# Worked Designs for an Acidic Helical Site on MalR

The target is the putative regulatory protein MalR from Bacteroidota, and the binder is a nanobody. Every structure and every outcome below is computed by a model that predicts structures; no experiment has checked any of them.

Target sequence: MNPRKENSTNHINELYWKDRCGIAFTLATIGGRWKINILSYLLNEGKLRYSELRKRLVGISERMLIAKLKELEHDKLINRIVYQQVPPKVEYELTELGRSLEEILNLMDRWGEDNLPESML

Starting binder sequence: EVQLLESGGGLVQPGGSLRLSCAASGRSSSLNIMGWFRQAPGKGREFVATINGARGTTYYGDSVKGRFTISRDNSKNTAYLQMNSLRAEDTAVYYCAANRLFSSNYSSEESYRYWGQGTQVTVSS

Folding the sequences together gives this model.
């Protein structure tokens, strides 16, 4: 294990998840504070630049956004597209696997909207 | 709490035109899909048209393709349906529908969480 890279490689270990249920795998893959939001923006808006994602994800640090994008790319949920220009342009889009999460994301939104506390109404 | 308010319905002669509007209010930012369904007396709701606000992509039911145009002004959270070359069979109550997330099953009522009260369109001599 490389201690200098521990946070950048905090991705799913297949051996850890092989004996757990599908929900646990899904949580490890798309769970946490930021990944679901990244996937939702890409689902709704299509291909987005890094700067556009950063602006939409209020409060995320650059280090955190880079880490989450690397995790999503490693899990084959997004493509990273690098354009050869100055300055370099980088965009992200969902893969076909990433787009297959559409129903899950819609159901999560529906449940959340159905269960909003009165203070948010 | 998202509220949708339709306007622009009325009585028009065959071959005429009407423009419907649907203004979204409340927690209406990030409604990524807005569209229209219609219901004629004694029939189920029929998909008319929908638009993805972020991408601008439009989708139409076969019966209205070429005659109706959907558009959206994201700054006003308002969708518009321009209805041209109207026919008697276009007579219906037109309902605005919306959802926060895009759905590839956009022609199904189940893909839309928010609905307006409807506006009557009558095409008659």
């Amino acid at each position: 294990m490389n201690p200098r890279k521990e946070n950048s490689t905090n991705h799913i270990n297949e051996l850890y998840w092989k004996d757990r249920c599908g929900i646990a795998f899904t949580l490890a893959t798309i769970g946490g504070r930021w990944k679901i939001n990244i996937l939702s923006y890409l689902l709704n808006e299509g291909k987005l630049r890094y700067s556009e994602l950063r602006k939409r994800l209020v409060g995320i640090s650059e280090r955190m956004l880079i880490a989450k994008l690397k995790e999503l790319e490693h899990d084959k949920l997004i493509n990273r597209i690098v354009y050869q220009q100055v300055p370099p342009k980088v965009e992200y889009e969902l893969t076909e696997l990433g787009r297959s999460l559409e129903e899950i994301l819609n159901l999560m939104d529906r449940w959340g909207e159905d269960n909003l506390p009165e203070s948010m109404l | 709490e998202v509220q949708l308010l339709e306007s622009g319905g009325g009585l028009v002669q065959p071959g005429g035109s009407l423009r419907l509007s649907c203004a979204a209010s409340g927690r209406s930012s990030s409604l990524n899909i807005m569209g229209w369904f219609r219901q004629a007396p004694g029939k189920g709701r029929e998909f008319v048209a929908t638009i993805n606000g972020a991408r601008g992509t439009t989708y139409y039911g076969d019966s209205v393709k070429g005659r109706f145009t959907i558009s959206r002004d994201n700054s006003k959270n308002t969708a518009y349906l321009q209805m041209n070359s109207l026919r008697a069979e276009d007579t219906a109550v037109y309902y605005c529908a919306a959802n926060r997330l895009f759905s590839s099953n956009y022609s199904s009522e189940e893909s839309y969480r928010y609905w307006g009260q409807g506006t009557q369109v009558t095409v008659s001599s």

Residues are numbered sequentially along each chain as shown.

The site is mostly helical and poses a mixed chemical problem. Glu45, Glu102, Asp109, Glu113 and Asp114 make it acidic, Arg110 puts a positive charge among them, Asn44 and Asn106 offer hydrogen bonds, and Leu43, Leu105 and Leu116 supply greasy patches. A binder has to satisfy all three characters at once.

The starting nanobody meets the acids with arginines: Arg27 in CDR1 and Arg100 in CDR3 both form salt bridges with target Glu113, and Arg113 in CDR3 pairs with Asp114. Ala54 and Arg55 in CDR2 lie against Glu45. The rest of CDR3 runs across the helices. Each design below changes the working design, meaning the best one so far.

## F102W, S103L

Problem: Two neighbours in CDR3 change. Phe102 makes a hydrogen bond to target Asn44 through its backbone, and Ser103 only grazes Glu102. What do a larger aromatic ring and a greasy side chain do here?

Solution: Predicted affinity increases, and both replacements enter the working design. Trp102 keeps the backbone hydrogen bond. Leu103 now lies against Glu102 and Asn106, and the neighbouring Leu101 also reaches Leu43. The likely reason is the extra nonpolar surface in contact, though the pair is not separated.

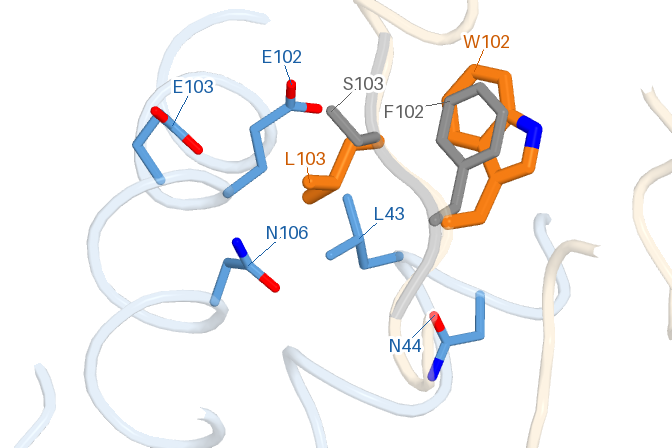
F102W and S103L in close-up, with the old side chains gray, the new ones orange, and target residues Leu43, Asn44, Glu102, Glu103 and Asn106 blue. Here and below, any dashes link polar atoms that lie close in one sampled model; the text counts only contacts that most of the models share.

## R27L, N32V, S104E, E110G

Problem: In CDR1, Arg27 pairs with Glu113 and rests on Leu116, while Asn32 sits on Asn44. In CDR3, Ser104 hydrogen-bonds to Glu102 through both backbone and side chain, and the binder's Glu110 uses its backbone to reach target Arg110. Can leucine, valine, glutamate and glycine take over?

Solution: Predicted affinity decreases sharply, and the working design stays as it was. The model finds no reliable placement for this binder, so there are no new contacts to read. One plausible contributor is charge: Leu27 cannot pair with Glu113, and Glu104 would bring a negative charge to Glu102.

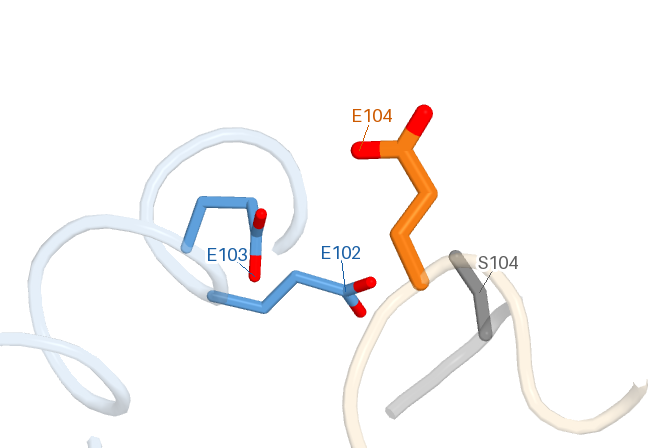
S104E, with the variant laid onto the earlier design's pose, near target residues Glu102 and Glu103.

## R100I, E110R, S111G

Problem: Arg100 lies on Asp109 and Glu113 and forms a salt bridge with the latter. The binder's Glu110 hydrogen-bonds to target Arg110 through its backbone, and Ser111 lightly touches that same arginine. What happens when position 100 turns greasy, position 110 reverses its charge and position 111 loses its side chain?

Solution: This design falls far behind in predicted affinity and is set aside. The binder adopts a different pose, in which Ile100 rests on Glu102 and Asn106 and makes a backbone hydrogen bond to Asn106. The binder's new Arg110 pairs with Glu45 but sits close to the like-charged target Arg56, and Gly111 only brushes Asn44. Isoleucine cannot replace the charge pairing of Arg100, which may be part of the cause.

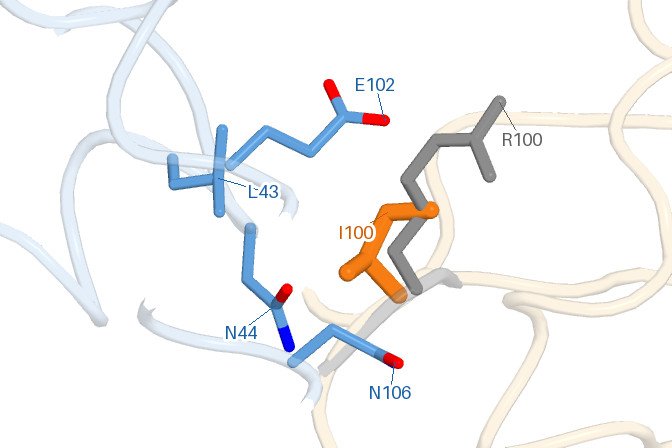
R100I, with the old binder laid onto the new pose, near target residues Leu43, Asn44, Glu102 and Asn106.

## R100L, W102F, L103Y, R113E

Problem: Arg100 again gives up its charge opposite Asp109 and Glu113. Trp102, with its backbone bond to Asn44, returns to phenylalanine, and Leu103, lying on Glu102 and Asn106, becomes tyrosine. Arg113, which covers target Arg110 and pairs with Asp114, becomes glutamate. Does the loop still hold?

Solution: There is a large decrease in predicted affinity, and the working design is unchanged. No trustworthy pose emerges. Charge again offers a reasonable inference, since Leu100 is neutral and Glu113 of the binder would face Asp114 with the same sign.

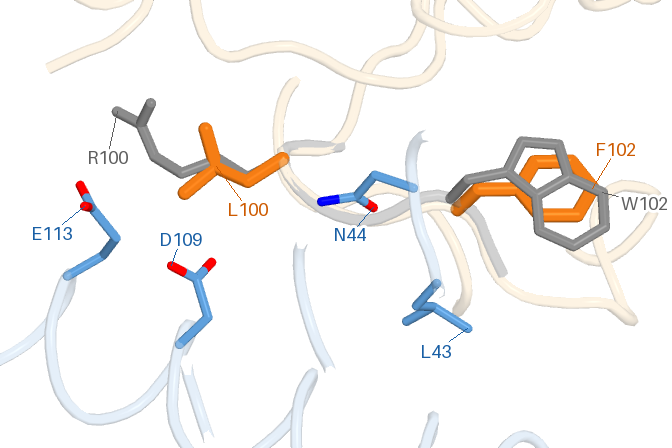
W102F and R100L, with the variant laid onto the earlier design's pose, near target residues Leu43, Asn44, Asp109 and Glu113.

## N32M, W102V, S104V, Y112S

Problem: Asn32 sits on Asn44, Trp102 hydrogen-bonds to Asn44 through its backbone, Ser104 holds Glu102 with backbone and side chain, and Tyr112 just touches target Arg110. Three of the new side chains are nonpolar, and Ser112 is small. Is greasiness enough?

Solution: Predicted affinity drops steeply, so nothing is carried forward. The binder has no dependable placement on the site. Valine at 104 has no polar group with which to replace serine's side-chain bond to Glu102, a possible factor among four changes.

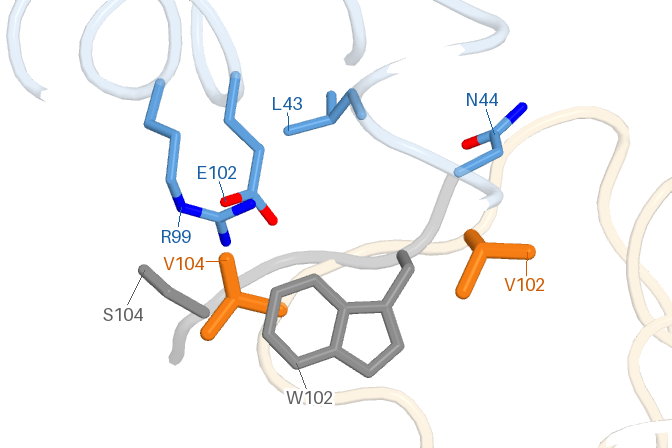
W102V and S104V near target residues Leu43, Asn44, Arg99 and Glu102.

## R55Y, N99Q, R113Y

Problem: Arg55 lies on Glu45 and its side chain hydrogen-bonds to the backbone of Leu43. Asn99 hydrogen-bonds to Asn106 and target Arg110. Arg113 covers target Arg110 and pairs with Asp114. Can these polar jobs pass to two tyrosines and a longer amide?

Solution: Predicted affinity decreases, and the working design stands. Much survives: Tyr55 still covers Glu45, Gln99 keeps both hydrogen bonds, and Tyr113 swaps the salt bridge for a hydrogen bond to Asp114. Elsewhere, Arg100 gains a backbone bond to Asn44, Ser111 gains one to target Arg110, and Leu103 reaches Glu103. But Asn32 leaves Asn44, Leu101 leaves Leu43, and Arg100 no longer rests on Glu113. That lost packing may outweigh the gains, though the contacts do not settle which replacement is responsible.

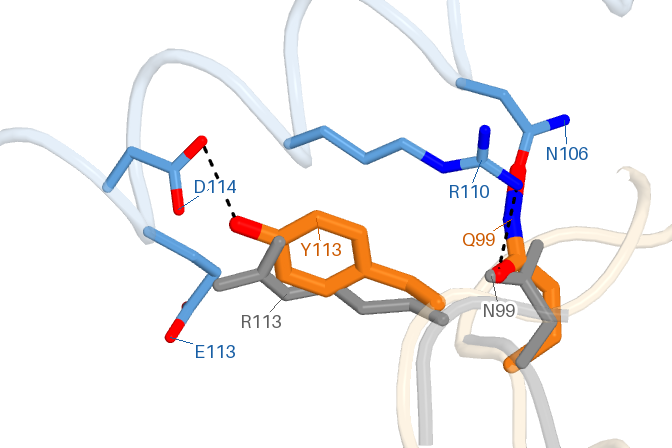
R113Y and N99Q near target residues Asn106, Arg110, Glu113 and Asp114.

## S104K, R113W

Problem: Ser104 bonds to Glu102 through backbone and side chain, while Arg113 covers target Arg110 and pairs with Asp114. One replacement adds a positive charge beside an acid; the other removes one. How do they balance?

Solution: Predicted affinity goes down, and both are dropped. Lys104 keeps the backbone bond and lies against Glu102, but serine's side-chain hydrogen bond is gone. Trp113 still covers target Arg110 without the salt bridge. Losing specific polar contacts is a likely contributor.

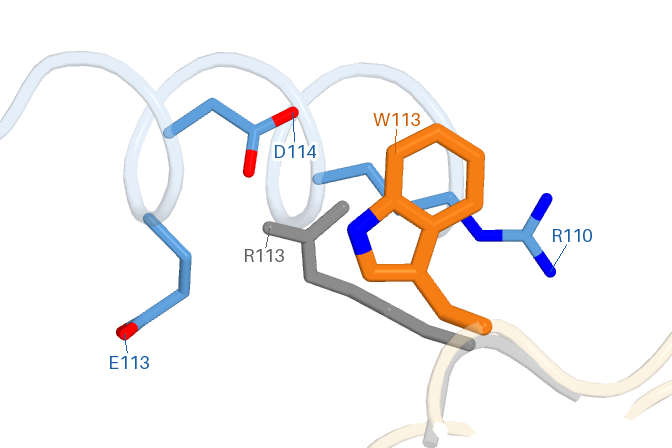
R113W near target residues Arg110, Glu113 and Asp114.

## G53L, R55V, Y106F, S111A

Problem: Gly53 and Tyr106 have no steady contact with the target, and Ser111 barely meets target Arg110. Arg55 does more, covering Glu45 and hydrogen-bonding to the backbone of Leu43 through its side chain. What does a general shift towards nonpolar side chains do?

Solution: Predicted affinity increases, and all four replacements join the working design. Val55 still rests on Glu45 but gives up the hydrogen bond; the other three positions relate to the target as before. The contacts do not explain the gain.

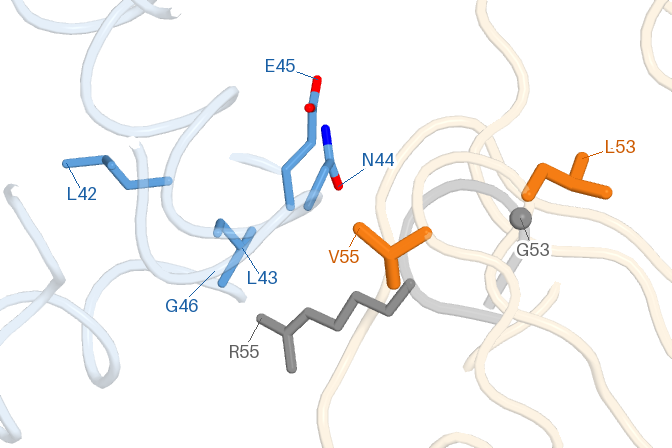
R55V and G53L near target residues Leu42, Leu43, Asn44, Glu45 and Gly46.

## S28T, S30G, N105S, R113H

Problem: Ser28 and Ser30 in CDR1 stand clear of the target, and Asn105 in CDR3 only skims Glu102. Arg113 is the one strong participant, covering target Arg110 and pairing with Asp114. Does histidine serve in its place?

Solution: Predicted affinity is essentially unchanged, so the working design is kept. His113 still covers target Arg110, but the salt bridge disappears; Ser105 lightly touches Glu102 and Glu103. The Asp114 pairing may therefore matter less than its charge suggests, unless another replacement compensates.

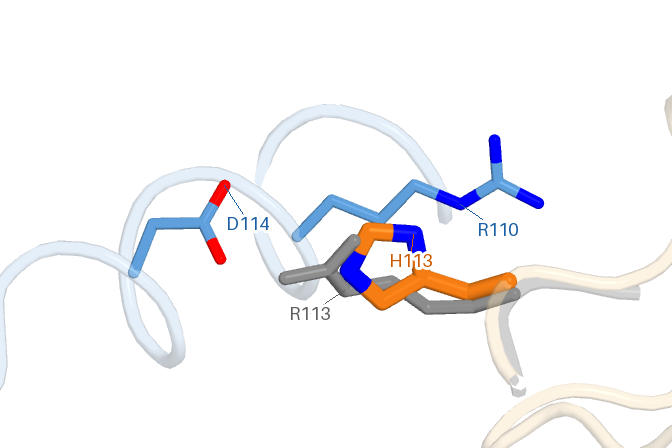
R113H near target residues Arg110 and Asp114.

## S29F, I33A, S107G

Problem: None of these three residues has a steady contact with the target. Ser29 and Ile33 belong to CDR1, Ser107 to CDR3. Can changes away from the contact surface matter?

Solution: Predicted affinity increases, and the three replacements are carried forward. The new residues still do not contact the target, but Arg100 adds a salt bridge with Asp109 to the one with Glu113, while no longer lying against Glu113. Any benefit is presumably indirect, and the added charge pairing is a reasonable candidate.

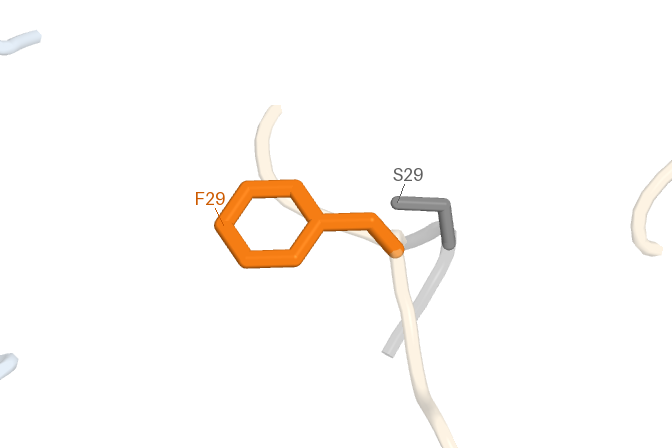
S29F in close-up, with no target residue close enough to be drawn.

## R27Q, R100K, S104G, R113Y

Problem: Arg27 pairs with Glu113 and touches Leu116; Arg100 bridges Asp109 and Glu113; Ser104 holds Glu102 twice; Arg113 covers target Arg110 and pairs with Asp114. Only the lysine keeps its predecessor's charge. How much of the polar network can be thinned?

Solution: The predicted affinity falls by a wide margin, and the working design remains. The model cannot settle on a pose. Gln27 cannot form a salt bridge and Gly104 has no side chain to offer Glu102, so lost polar pairing is a fair inference.

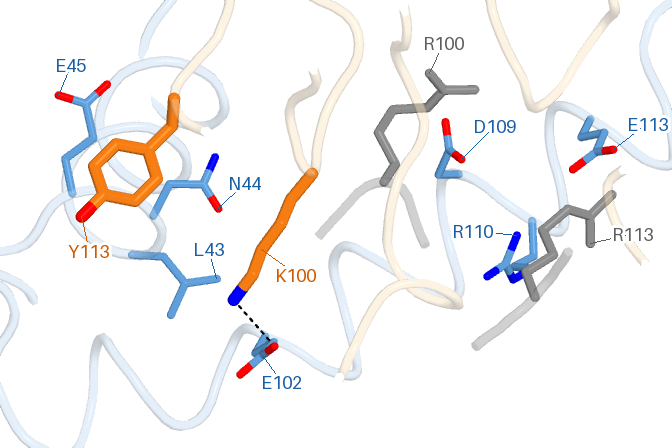
R100K and R113Y near target residues Leu43, Asn44, Glu45, Glu102, Asp109, Arg110 and Glu113.

## A54R, S104N

Problem: Ala54 in CDR2 rests on Glu45, and Ser104 hydrogen-bonds to Glu102 through backbone and side chain. Arginine could suit an acid, and asparagine is still polar. Do these sensible-looking swaps work?

Solution: Predicted affinity decreases greatly, and neither is kept. Arg54 lies on Glu45 without a salt bridge appearing, and Asn104 retains only the backbone bond. Asparagine's larger size may spoil the compact fit of serine, but the two effects cannot be separated.

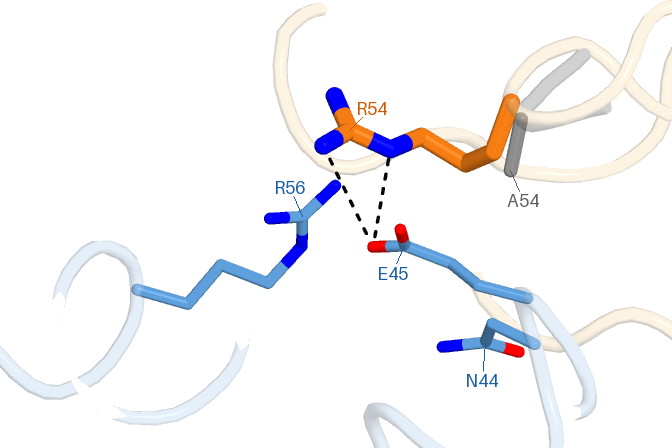
A54R near target residues Asn44, Glu45 and Arg56.

## A54T, V55P, R113S

Problem: Ala54 and Val55 both rest on Glu45, and Arg113 covers target Arg110 while pairing with Asp114. What follows from a slightly larger residue, a rigid one and a short one?

Solution: A large loss of predicted affinity follows, leaving the working design in place. The pose shifts. Thr54 stays on Glu45, Pro55 loses contact, and Ser113 covers target Arg110 without the salt bridge. Asn52 also loses its side-chain bond to the backbone of Asn44, and the binder's Glu110 its backbone bond to target Arg110. Proline's rigidity may disturb CDR2, though this is not isolated.

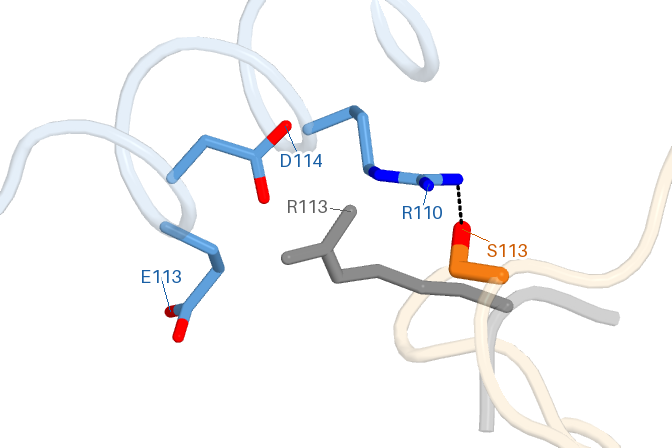
R113S near target residues Arg110, Glu113 and Asp114.

## A54V, R100G

Problem: Ala54 touches Glu45, and Arg100 lies on Asp109 while bridging Asp109 and Glu113. What remains if the first grows slightly and the second loses its side chain?

Solution: Predicted affinity decreases, and the working design is retained. Val54 still covers Glu45, but Gly100 hardly meets Asp109 and both salt bridges vanish. Phe29 moves onto Gly112 and Glu113, and Leu101 onto Asp109, while Arg27 leaves Leu116. The missing positive charge is the likeliest reason.

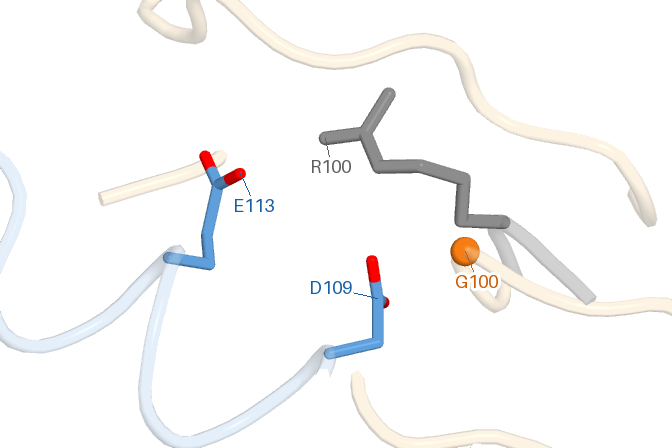
R100G near target residues Asp109 and Glu113.

## A54Y, W102F, L103T, S104R

Problem: Ala54 rests on Glu45, Trp102 bonds to Asn44 through its backbone, Leu103 lies on Glu102 and Asn106, and Ser104 holds Glu102 twice. Can a bulky ring, a smaller ring, a small polar residue and a long charged one replace them?

Solution: Predicted affinity decreases severely, and nothing is carried forward. No credible pose results. Arg104 would bring a favourable charge towards Glu102, so charge alone does not account for the outcome; Thr103's smaller nonpolar surface may contribute.

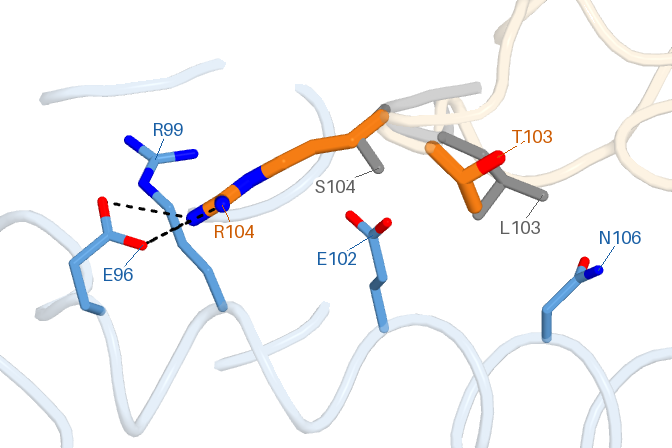
S104R and L103T near target residues Glu96, Arg99, Glu102 and Asn106.

## The final design

The best design overall is the one reached with S29F, I33A and S107G, which also carries F102W, S103L, G53L, R55V, Y106F and S111A. Its predicted affinity is far above that of the starting binder.

Final binder sequence: EVQLLESGGGLVQPGGSLRLSCAASGRSFSLNAMGWFRQAPGKGREFVATINLAVGTTYYGDSVKGRFTISRDNSKNTAYLQMNSLRAEDTAVYYCAANRLWLSNFGSEEAYRYWGQGTQVTVSS

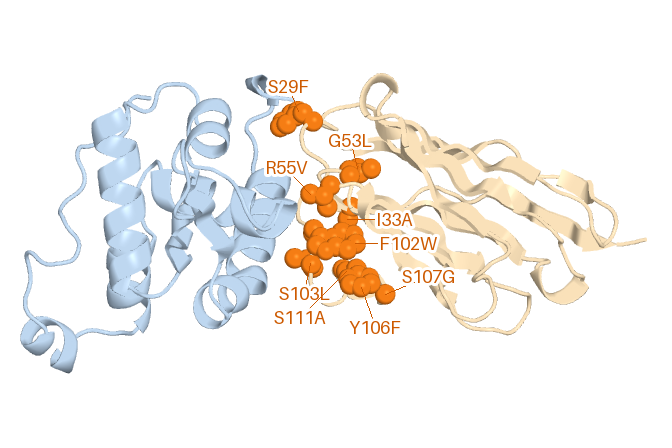
The whole final complex, with the target pale blue, the binder pale orange, and the side chains that differ from the start shown as orange spheres.

## What this target wants from a binder

The predictions favor positive charge opposite the acidic helix. Arg100 is the best supported case: isoleucine, leucine, glycine and even lysine there all appear in weaker designs, though always with other replacements. Arg27, facing Glu113 and Leu116, follows the same pattern with less evidence. Arg113 is more forgiving, since histidine came with no predicted loss, but tyrosine, tryptophan, serine and glutamate all sat in weaker designs.

Position 104 seems to want a small side chain that can hydrogen-bond to Glu102. Every replacement of Ser104 appeared in a weaker design, whether acidic, basic, greasy, larger and polar, or absent. Beside it, Trp102 and Leu103 are favored as a pair that adds nonpolar surface, while Leu101 covers Leu43, Leu105 and Asn106. Asn99 supplies a hydrogen bond to Asn106.

In CDR2, small Ala54 and Val55 suit the surface of Glu45. Larger residues at 54 never accompanied a gain, but none was tried alone. Avoid proline at 55, and avoid acidic side chains near Glu102 or Asp114, with the same caution about combined changes. Finally, residues away from the contact surface deserve attention, because replacing them can accompany a predicted gain that direct contacts do not fully explain.